A protein surface that mixes carboxylates with greasy side chains poses an awkward problem: a binder gains by burying the hydrocarbon, but pays for every charge it strips of water. Here that surface belongs to phosphoenolpyruvate--glycerone phosphotransferase from Bacillota, and the binder is an antibody Fv. All structures and binding effects described are computed estimates, still needing experimental confirmation.

Target sequence: MSTGILIVSHSEKLAQGLVELVSEMGNENVIIREAGGTSDGRLGTDAVRIQEALESSDFENCKSILIYCDLGSSIISSEMAIEMIDDDDLTEKIHLVDCPLVEGAFTGVVQASVTDDVDEIINVSKQARDMHKGDDA

Starting Fv: VH: EVQLVESGGGLVQPGGSLRLSCAASGFIFSLYSMHWVRQAPGKGLEWVAAIYTSDGDTYYADSVKGRFTISADTSKNTAYLQMNSLRAEDTAVYYCSRDESEILLDVWGQGTLVTVSS VL: DIQMTQSPSSLSASVGDRVTITCRASQDKVKVVAWYQQKPGKAPKLLIYSNKKLQSGVPSRFSGSRSGTDFTLTISSLQPEDFATYYCQQKVNYIITFGQGTKVEIK

Predicted starting complex, target first:
Amino acid sequence: MSTGILIVSHSEKLAQGLVELVSEMGNENVIIREAGGTSDGRLGTDAVRIQEALESSDFENCKSILIYCDLGSSIISSEMAIEMIDDDDLTEKIHLVDCPLVEGAFTGVVQASVTDDVDEIINVSKQARDMHKGDDA
Amino acid sequence: EVQLVESGGGLVQPGGSLRLSCAASGFIFSLYSMHWVRQAPGKGLEWVAAIYTSDGDTYYADSVKGRFTISADTSKNTAYLQMNSLRAEDTAVYYCSRDESEILLDVWGQGTLVTVSS
Amino acid sequence: DIQMTQSPSSLSASVGDRVTITCRASQDKVKVVAWYQQKPGKAPKLLIYSNKKLQSGVPSRFSGSRSGTDFTLTISSLQPEDFATYYCQQKVNYIITFGQGTKVEIK
């Protein structure tokens, strides 16, 4: 069973760059897409763009779809997109992961490559909150 | 603290003009759309206009289109509503508000009263 | 073109009552609404966004739901501070529309 990964950011370019980065760690069991920026190509978040990505045929056969966000409005727009989806079978598969964007998505993709247990994947991504980046005084 | 403070309201004759200001503080102005919402005495809320500060796109209610202009100065963290050709039915308290996520107006100013009367 | 029709326009209730306010969208493309509370002389205050999510600091007696084009705000046990006017709000294609408001008064 495939796992869907959706990267949501205020910046389309940032989201695309992260998709590029984490795709090296994925395999055929992990479907990775982005919904960064607005549909008009400006900085911001766009619940309709996120909704359209979640409803796309790319995620049609995924057991679970995990959303990774950068800033507060990405989270709110993702929540709104889920609420706008009328398909209950789809919304039951969608999980908004509470973690840092880059580290959480990276560890999530690695875990999703070896399991389809959504709770294991989410747990690994959440542990990214504890990652240290050197010795900071 | 996140704050929005409106100013520029007052008494004006029909056909006149006023410019309202909304001074913003405590947040990154360029990440939000700014909105004007008005409320006539004893009446409900009516959305008036929005500006997306990131690209300057603007949107208007049909009742004010062609007469009102919303603008923003990101260097001053201030949104403006230029109101021209004012009518008695434009009499209202004018609130400014912000929206980060395209559906919710989470912070509102205290409002400024505009009275259009001869 | 989108209209939000709120009902009732006013109601009288006692402390402790369960209160239900409905907002009906004129088109099914309205999928989410926000709810606002306004007390006399004050600016509106956001209560609920995305149909059912409580804004920070809002008591759990407030809840929201959707059924098709009907959006509902419920106060499970009305408190003295809840006597106010309530508005629903939608946004489609960058245009915001409010319902006409529901005034909740003490009986």

Numbering is sequential along each chain. H: and L: mark the binder's heavy and light chains, and unprefixed residues are the target's. Each step is compared with the baseline, the best design so far, initially an Fv with no reliably modelled placement.

The first step changes H:serine 54 to asparagine, H:aspartate 55 to threonine, H:glutamate 102 to tyrosine and L:lysine 53 to arginine, and predicted binding deteriorates. Two acids leave CDR-H2 and CDR-H3, but neither design docks convincingly, so contacts cannot explain the loss.

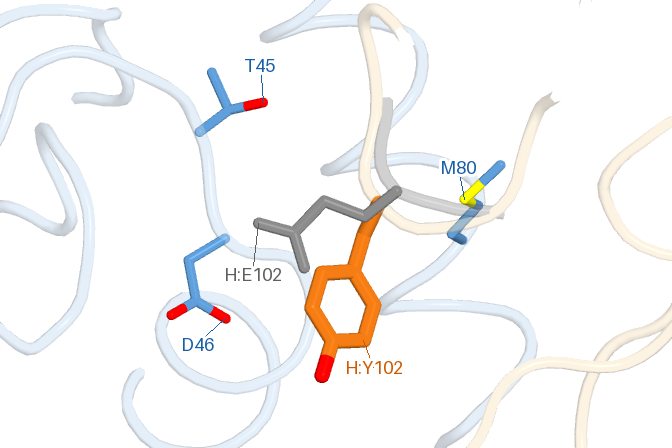
H:glutamate 102 to tyrosine near Thr45, Asp46 and Met80, with the old side chain gray, the new one orange and target residues blue. Only one of the repeated predictions is pictured each time, with dashes for its possible hydrogen bonds; the text follows the consensus of the predictions, so the two can differ.

Introduced into CDR-H3, H:leucine 104 to glutamate impairs computed binding. Burying a charge in place of hydrocarbon could be costly, though the placement remains too uncertain to say.

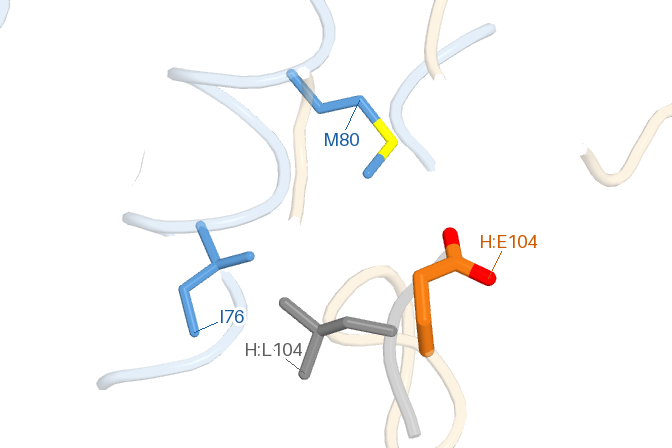
H:leucine 104 to glutamate, with Ile76 and Met80.

The variant with L:tyrosine 94 to arginine, in CDR-L3, is predicted to bind less tightly than the baseline. There is no dependable geometry to interpret, but adding positive charge against an acidic target evidently need not help.

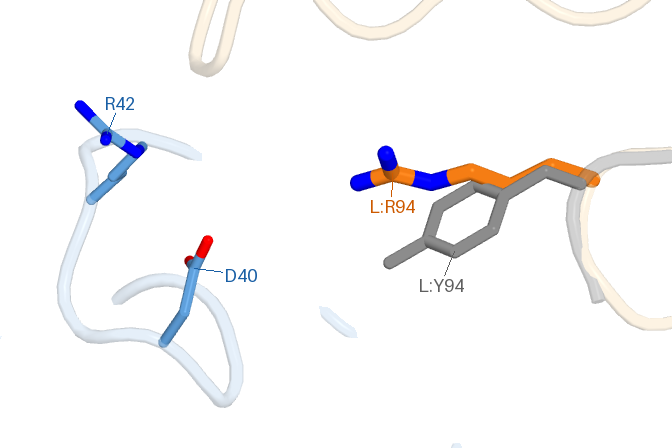
L:tyrosine 94 to arginine, with Asp40 and Arg42.

Computationally, the binder carrying H:aspartate 55 to serine, H:tyrosine 59 to aspartate, H:serine 101 to tyrosine and H:leucine 104 to glycine compares unfavorably with the baseline. It too finds no definite position, and the changes cannot be separated. The starting design stays.

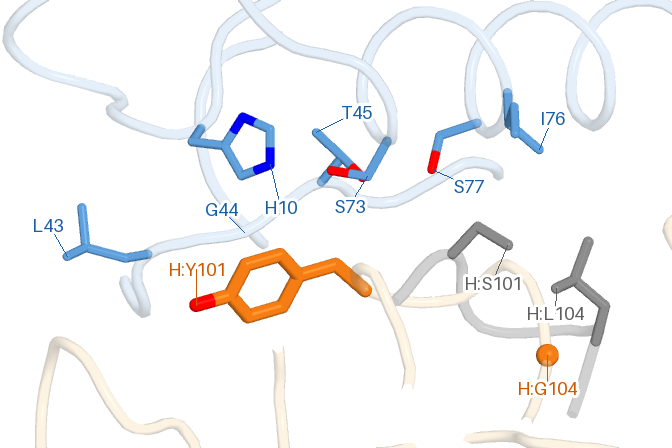
H:serine 101 to tyrosine and H:leucine 104 to glycine, with target residues including Ser73, Ile76 and Ser77.

In the framework beside CDR-L2, L:tyrosine 49 to arginine boosts predicted binding. The Fv now settles into a defined position, with L:Arg49 lying against Ile76 and forming a salt bridge to Glu79. Arginine plausibly suits this spot because its aliphatic stem can cover hydrocarbon while its tip pairs with the acid. This becomes the baseline.

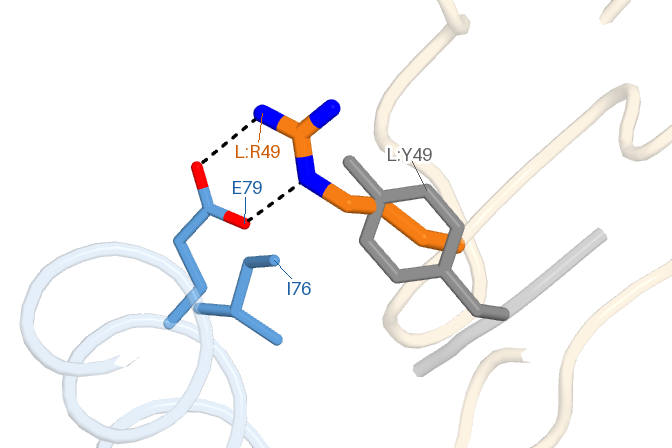
L:tyrosine 49 to arginine, with Ile76 and Glu79.

With L:lysine 53 to methionine in CDR-L2, modelled binding is essentially unchanged. Both side chains rest against Glu79, and the lysine has no salt bridge to lose. Elsewhere, H:Glu102 comes close to the like-charged Asp46. The change is not kept.

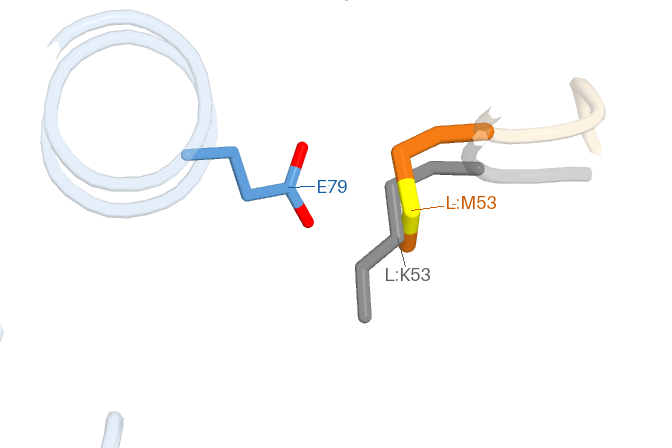
L:lysine 53 to methionine, with Glu79.

Introduced together, H:isoleucine 103 to tyrosine, L:serine 50 to leucine, L:asparagine 51 to isoleucine and L:tyrosine 94 to phenylalanine severely impair predicted binding, and the defined placement is lost. In the baseline, H:Ile103 touches Met80, L:Ser50 grazes Ile76, Glu79, Met80 and Glu83, L:Asn51 hydrogen-bonds to Glu83, and L:Tyr94 brushes Asp40 and Arg42. Crowding and the missing hydrogen bond are both plausible causes.

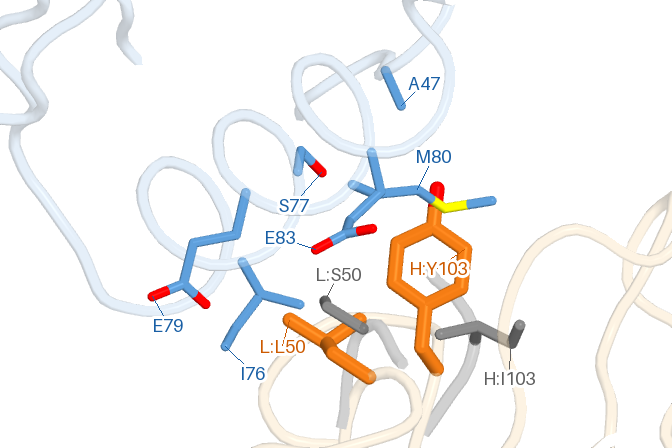
L:serine 50 to leucine and H:isoleucine 103 to tyrosine, with target residues including Ile76, Glu79, Met80 and Glu83.

The variant combining H:aspartate 55 to tyrosine, H:serine 101 to alanine, L:lysine 53 to methionine and L:lysine 91 to glutamine is expected to bind more tightly. H:Tyr55 gives up the aspartate's salt bridge to Arg42, but still lies against that residue and hydrogen-bonds to the Leu43 backbone. Where H:Ser101 only skims Sers73's edge, H:Ala101 sits against Ile76, a reasonable partner for a methyl group. L:Met53 stays beside Glu79, and L:91 makes no lasting contact either way. The credit cannot be assigned, and all four changes enter the baseline.

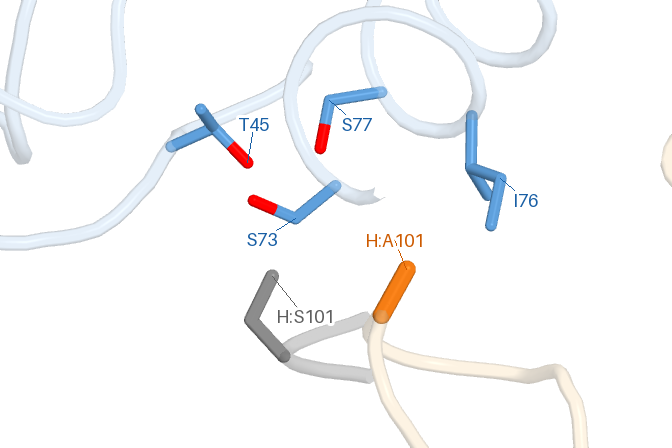
H:serine 101 to alanine, with Thr45, Ser73, Ile76 and Ser77.

Computationally, the binder carrying L:serine 50 to arginine falls far below the baseline and no longer docks reliably. Glu79 and Glu83 are nearby, but the serine already grazes the helix bearing them, so there is probably too little room for arginine.

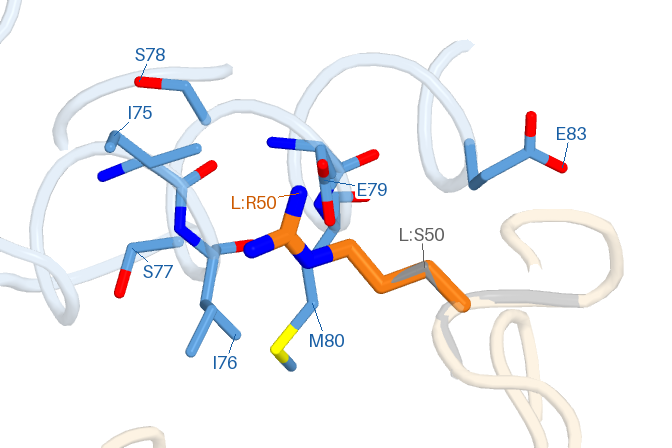
L:serine 50 to arginine, laid onto the earlier design's pose, with target residues including Ile76, Glu79, Met80 and Glu83.

In CDR-H1, H:serine 33 to alanine strengthens predicted binding and is kept. Neither residue touches the target consistently, so the contacts offer no explanation. An effect on loop conformation is possible.

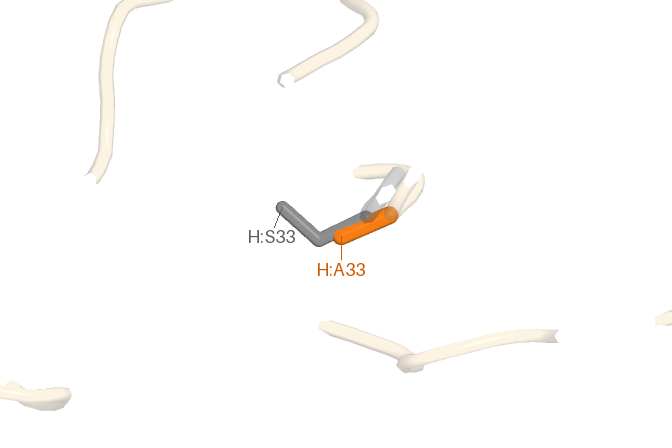
H:serine 33 to alanine, with no target residue close enough to draw.

For H:tyrosine 55 to tryptophan, computed binding holds about level. The indole keeps the contact with Arg42 but not the hydrogen bond to Leu43, suggesting that the bond is dispensable or the larger ring compensates. Tyrosine stays.

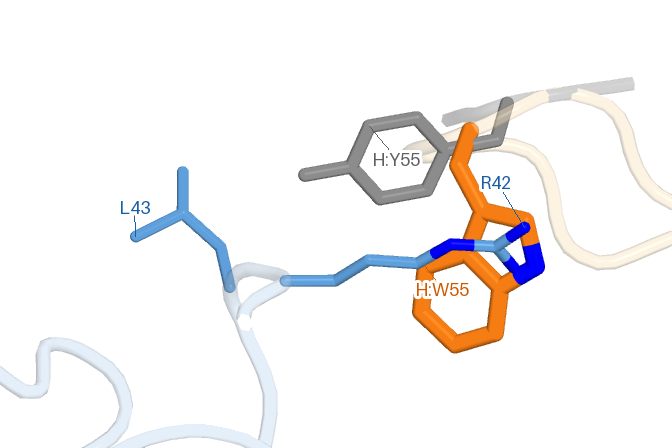
H:tyrosine 55 to tryptophan, with Arg42 and Leu43.

Introducing H:tyrosine 55 to serine, H:aspartate 57 to tyrosine, H:glutamate 100 to leucine and H:alanine 101 to leucine sharply weakens modelled binding, leaving the placement uncertain. The step removes both the ring against Arg42 and the salt bridge that H:Asp57 makes to it. It also disturbs H:Glu100, which lies along Gly72, Ser73 and Ile76, and enlarges H:Ala101, which by now touches Ser73 and Ile76. Any of these could contribute.

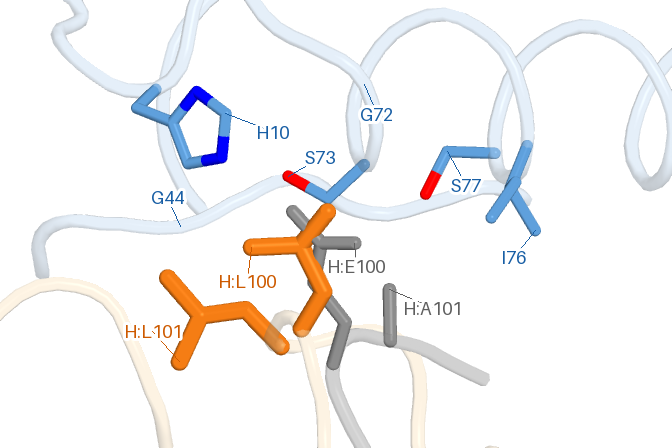
H:glutamate 100 to leucine and H:alanine 101 to leucine, with target residues including Gly72, Ser73 and Ile76.

The variant with H:tyrosine 52 to aspartate, in CDR-H2, is predicted to bind more tightly and becomes the baseline. Neither side chain makes a persistent target contact, so the gain is unexplained and presumably indirect.

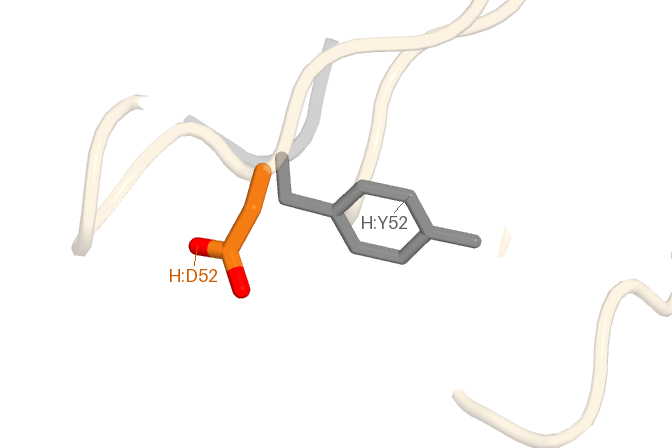
H:tyrosine 52 to aspartate, with no target residue near enough to show.

Computationally, the binder carrying L:asparagine 51 to arginine compares very unfavorably with the baseline. The asparagine hydrogen-bonds to Glu83, and although arginine could in principle pair with that acid, the Fv loses its defined position. I infer that a compact polar group fits best here, consistent with the earlier step containing isoleucine.

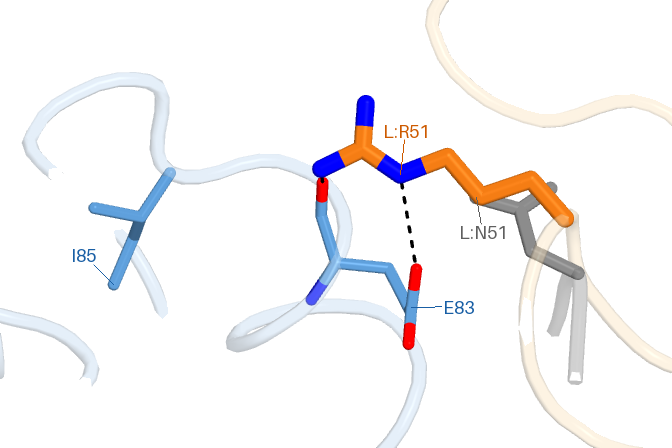
L:asparagine 51 to arginine, with Glu83 and Ile85.

In this binder, reverting L:methionine 53 to lysine does not appreciably alter predicted binding. Both lie against Glu79, again suggesting that charge matters little here, and that methionine contributed little to the earlier combined gain. Methionine remains.

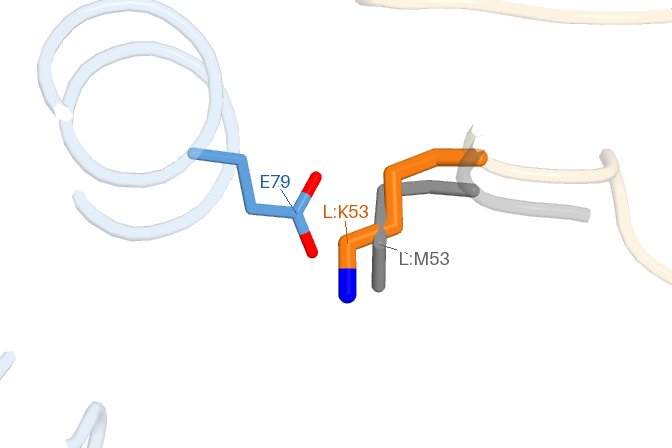
L:methionine 53 to lysine, with Glu79.

With H:leucine 31 to methionine in CDR-H1, expected binding stays about the same. A glancing contact with His10 gives way to an equally light one with Leu71, as one might expect at the rim of an interface. Leucine is retained.

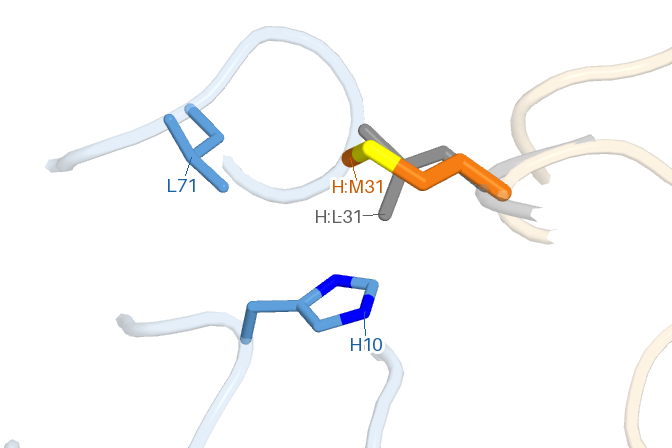
H:leucine 31 to methionine, with His10 and Leu71.

When introduced into the baseline, L:serine 50 to tyrosine impairs predicted binding. The serine now rests against Glu79, whereas the tyrosine reaches Glu79, Met80 and Glu83 and hydrogen-bonds to the Ile76 backbone. The added contacts do not account for the loss. Taken with the arginine and leucine variants, it suggests that bulk here strains the surrounding fit.

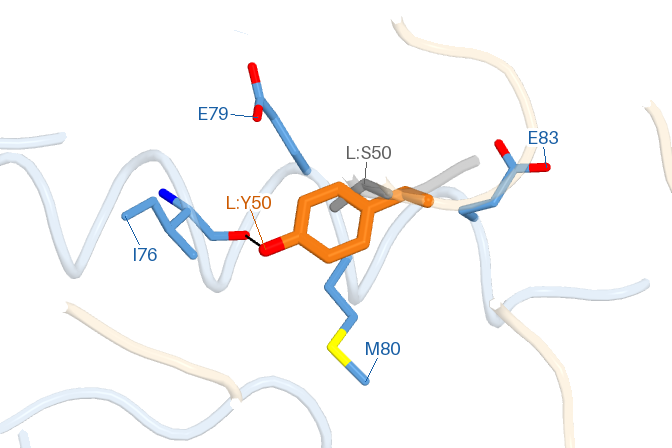
L:serine 50 to tyrosine, with Ile76, Glu79, Met80 and Glu83.

The best design overall therefore carries H:Ala33, H:Asp52, H:Tyr55, H:Ala101, L:Arg49, L:Met53 and L:Gln91. It has a confidently modelled interface and is predicted to bind far better than the start.

Final Fv: VH: EVQLVESGGGLVQPGGSLRLSCAASGFIFSLYAMHWVRQAPGKGLEWVAAIDTSYGDTYYADSVKGRFTISADTSKNTAYLQMNSLRAEDTAVYYCSRDEAEILLDVWGQGTLVTVSS VL: DIQMTQSPSSLSASVGDRVTITCRASQDKVKVVAWYQQKPGKAPKLLIRSNKMLQSGVPSRFSGSRSGTDFTLTISSLQPEDFATYYCQQQVNYIITFGQGTKVEIK

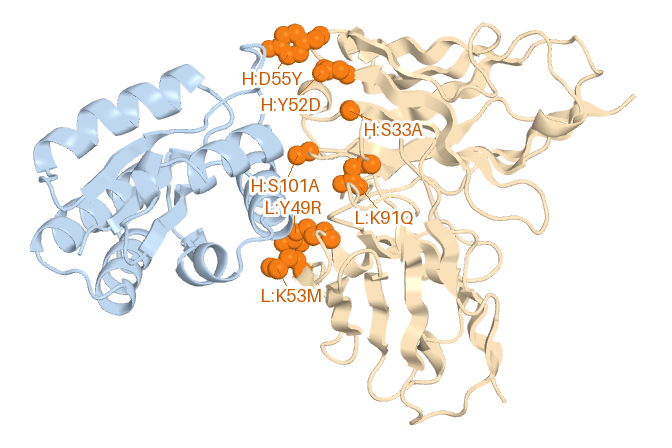
The whole final complex, with the target pale blue, the binder pale orange and side chains that differ from the start as orange spheres.

The predictions favor a binder that covers the hydrophobic patch around Ile76 and Met80 while pairing with the adjacent acids. Arginine at L:49, bridging to Glu79, is the clearest case. In the final model, L:Asn51 and L:Lys52 engage Glu83, L:Lys31 and L:Arg66 bridge to Asp86, and L:Val32 touches Met80. From CDR-H3, H:Ala101 and H:Leu104 meet Ile76, while H:Glu100 hydrogen-bonds to the Ser73 backbone and H:Glu102 to Ser77 and the Ala47 backbone. Arg42 is served by an acid at H:57 and an aromatic ring at H:55. Many of these residues are never varied alone, so their importance is inferred from the model.

Away from the contacts, the calculations prefer alanine at H:33 and aspartate at H:52, and they tolerate the swaps tried at L:53 and H:31. They argue against enlarging L:Ser50, replacing L:Asn51 or H:Leu104, and adding arginine merely because an acid is nearby.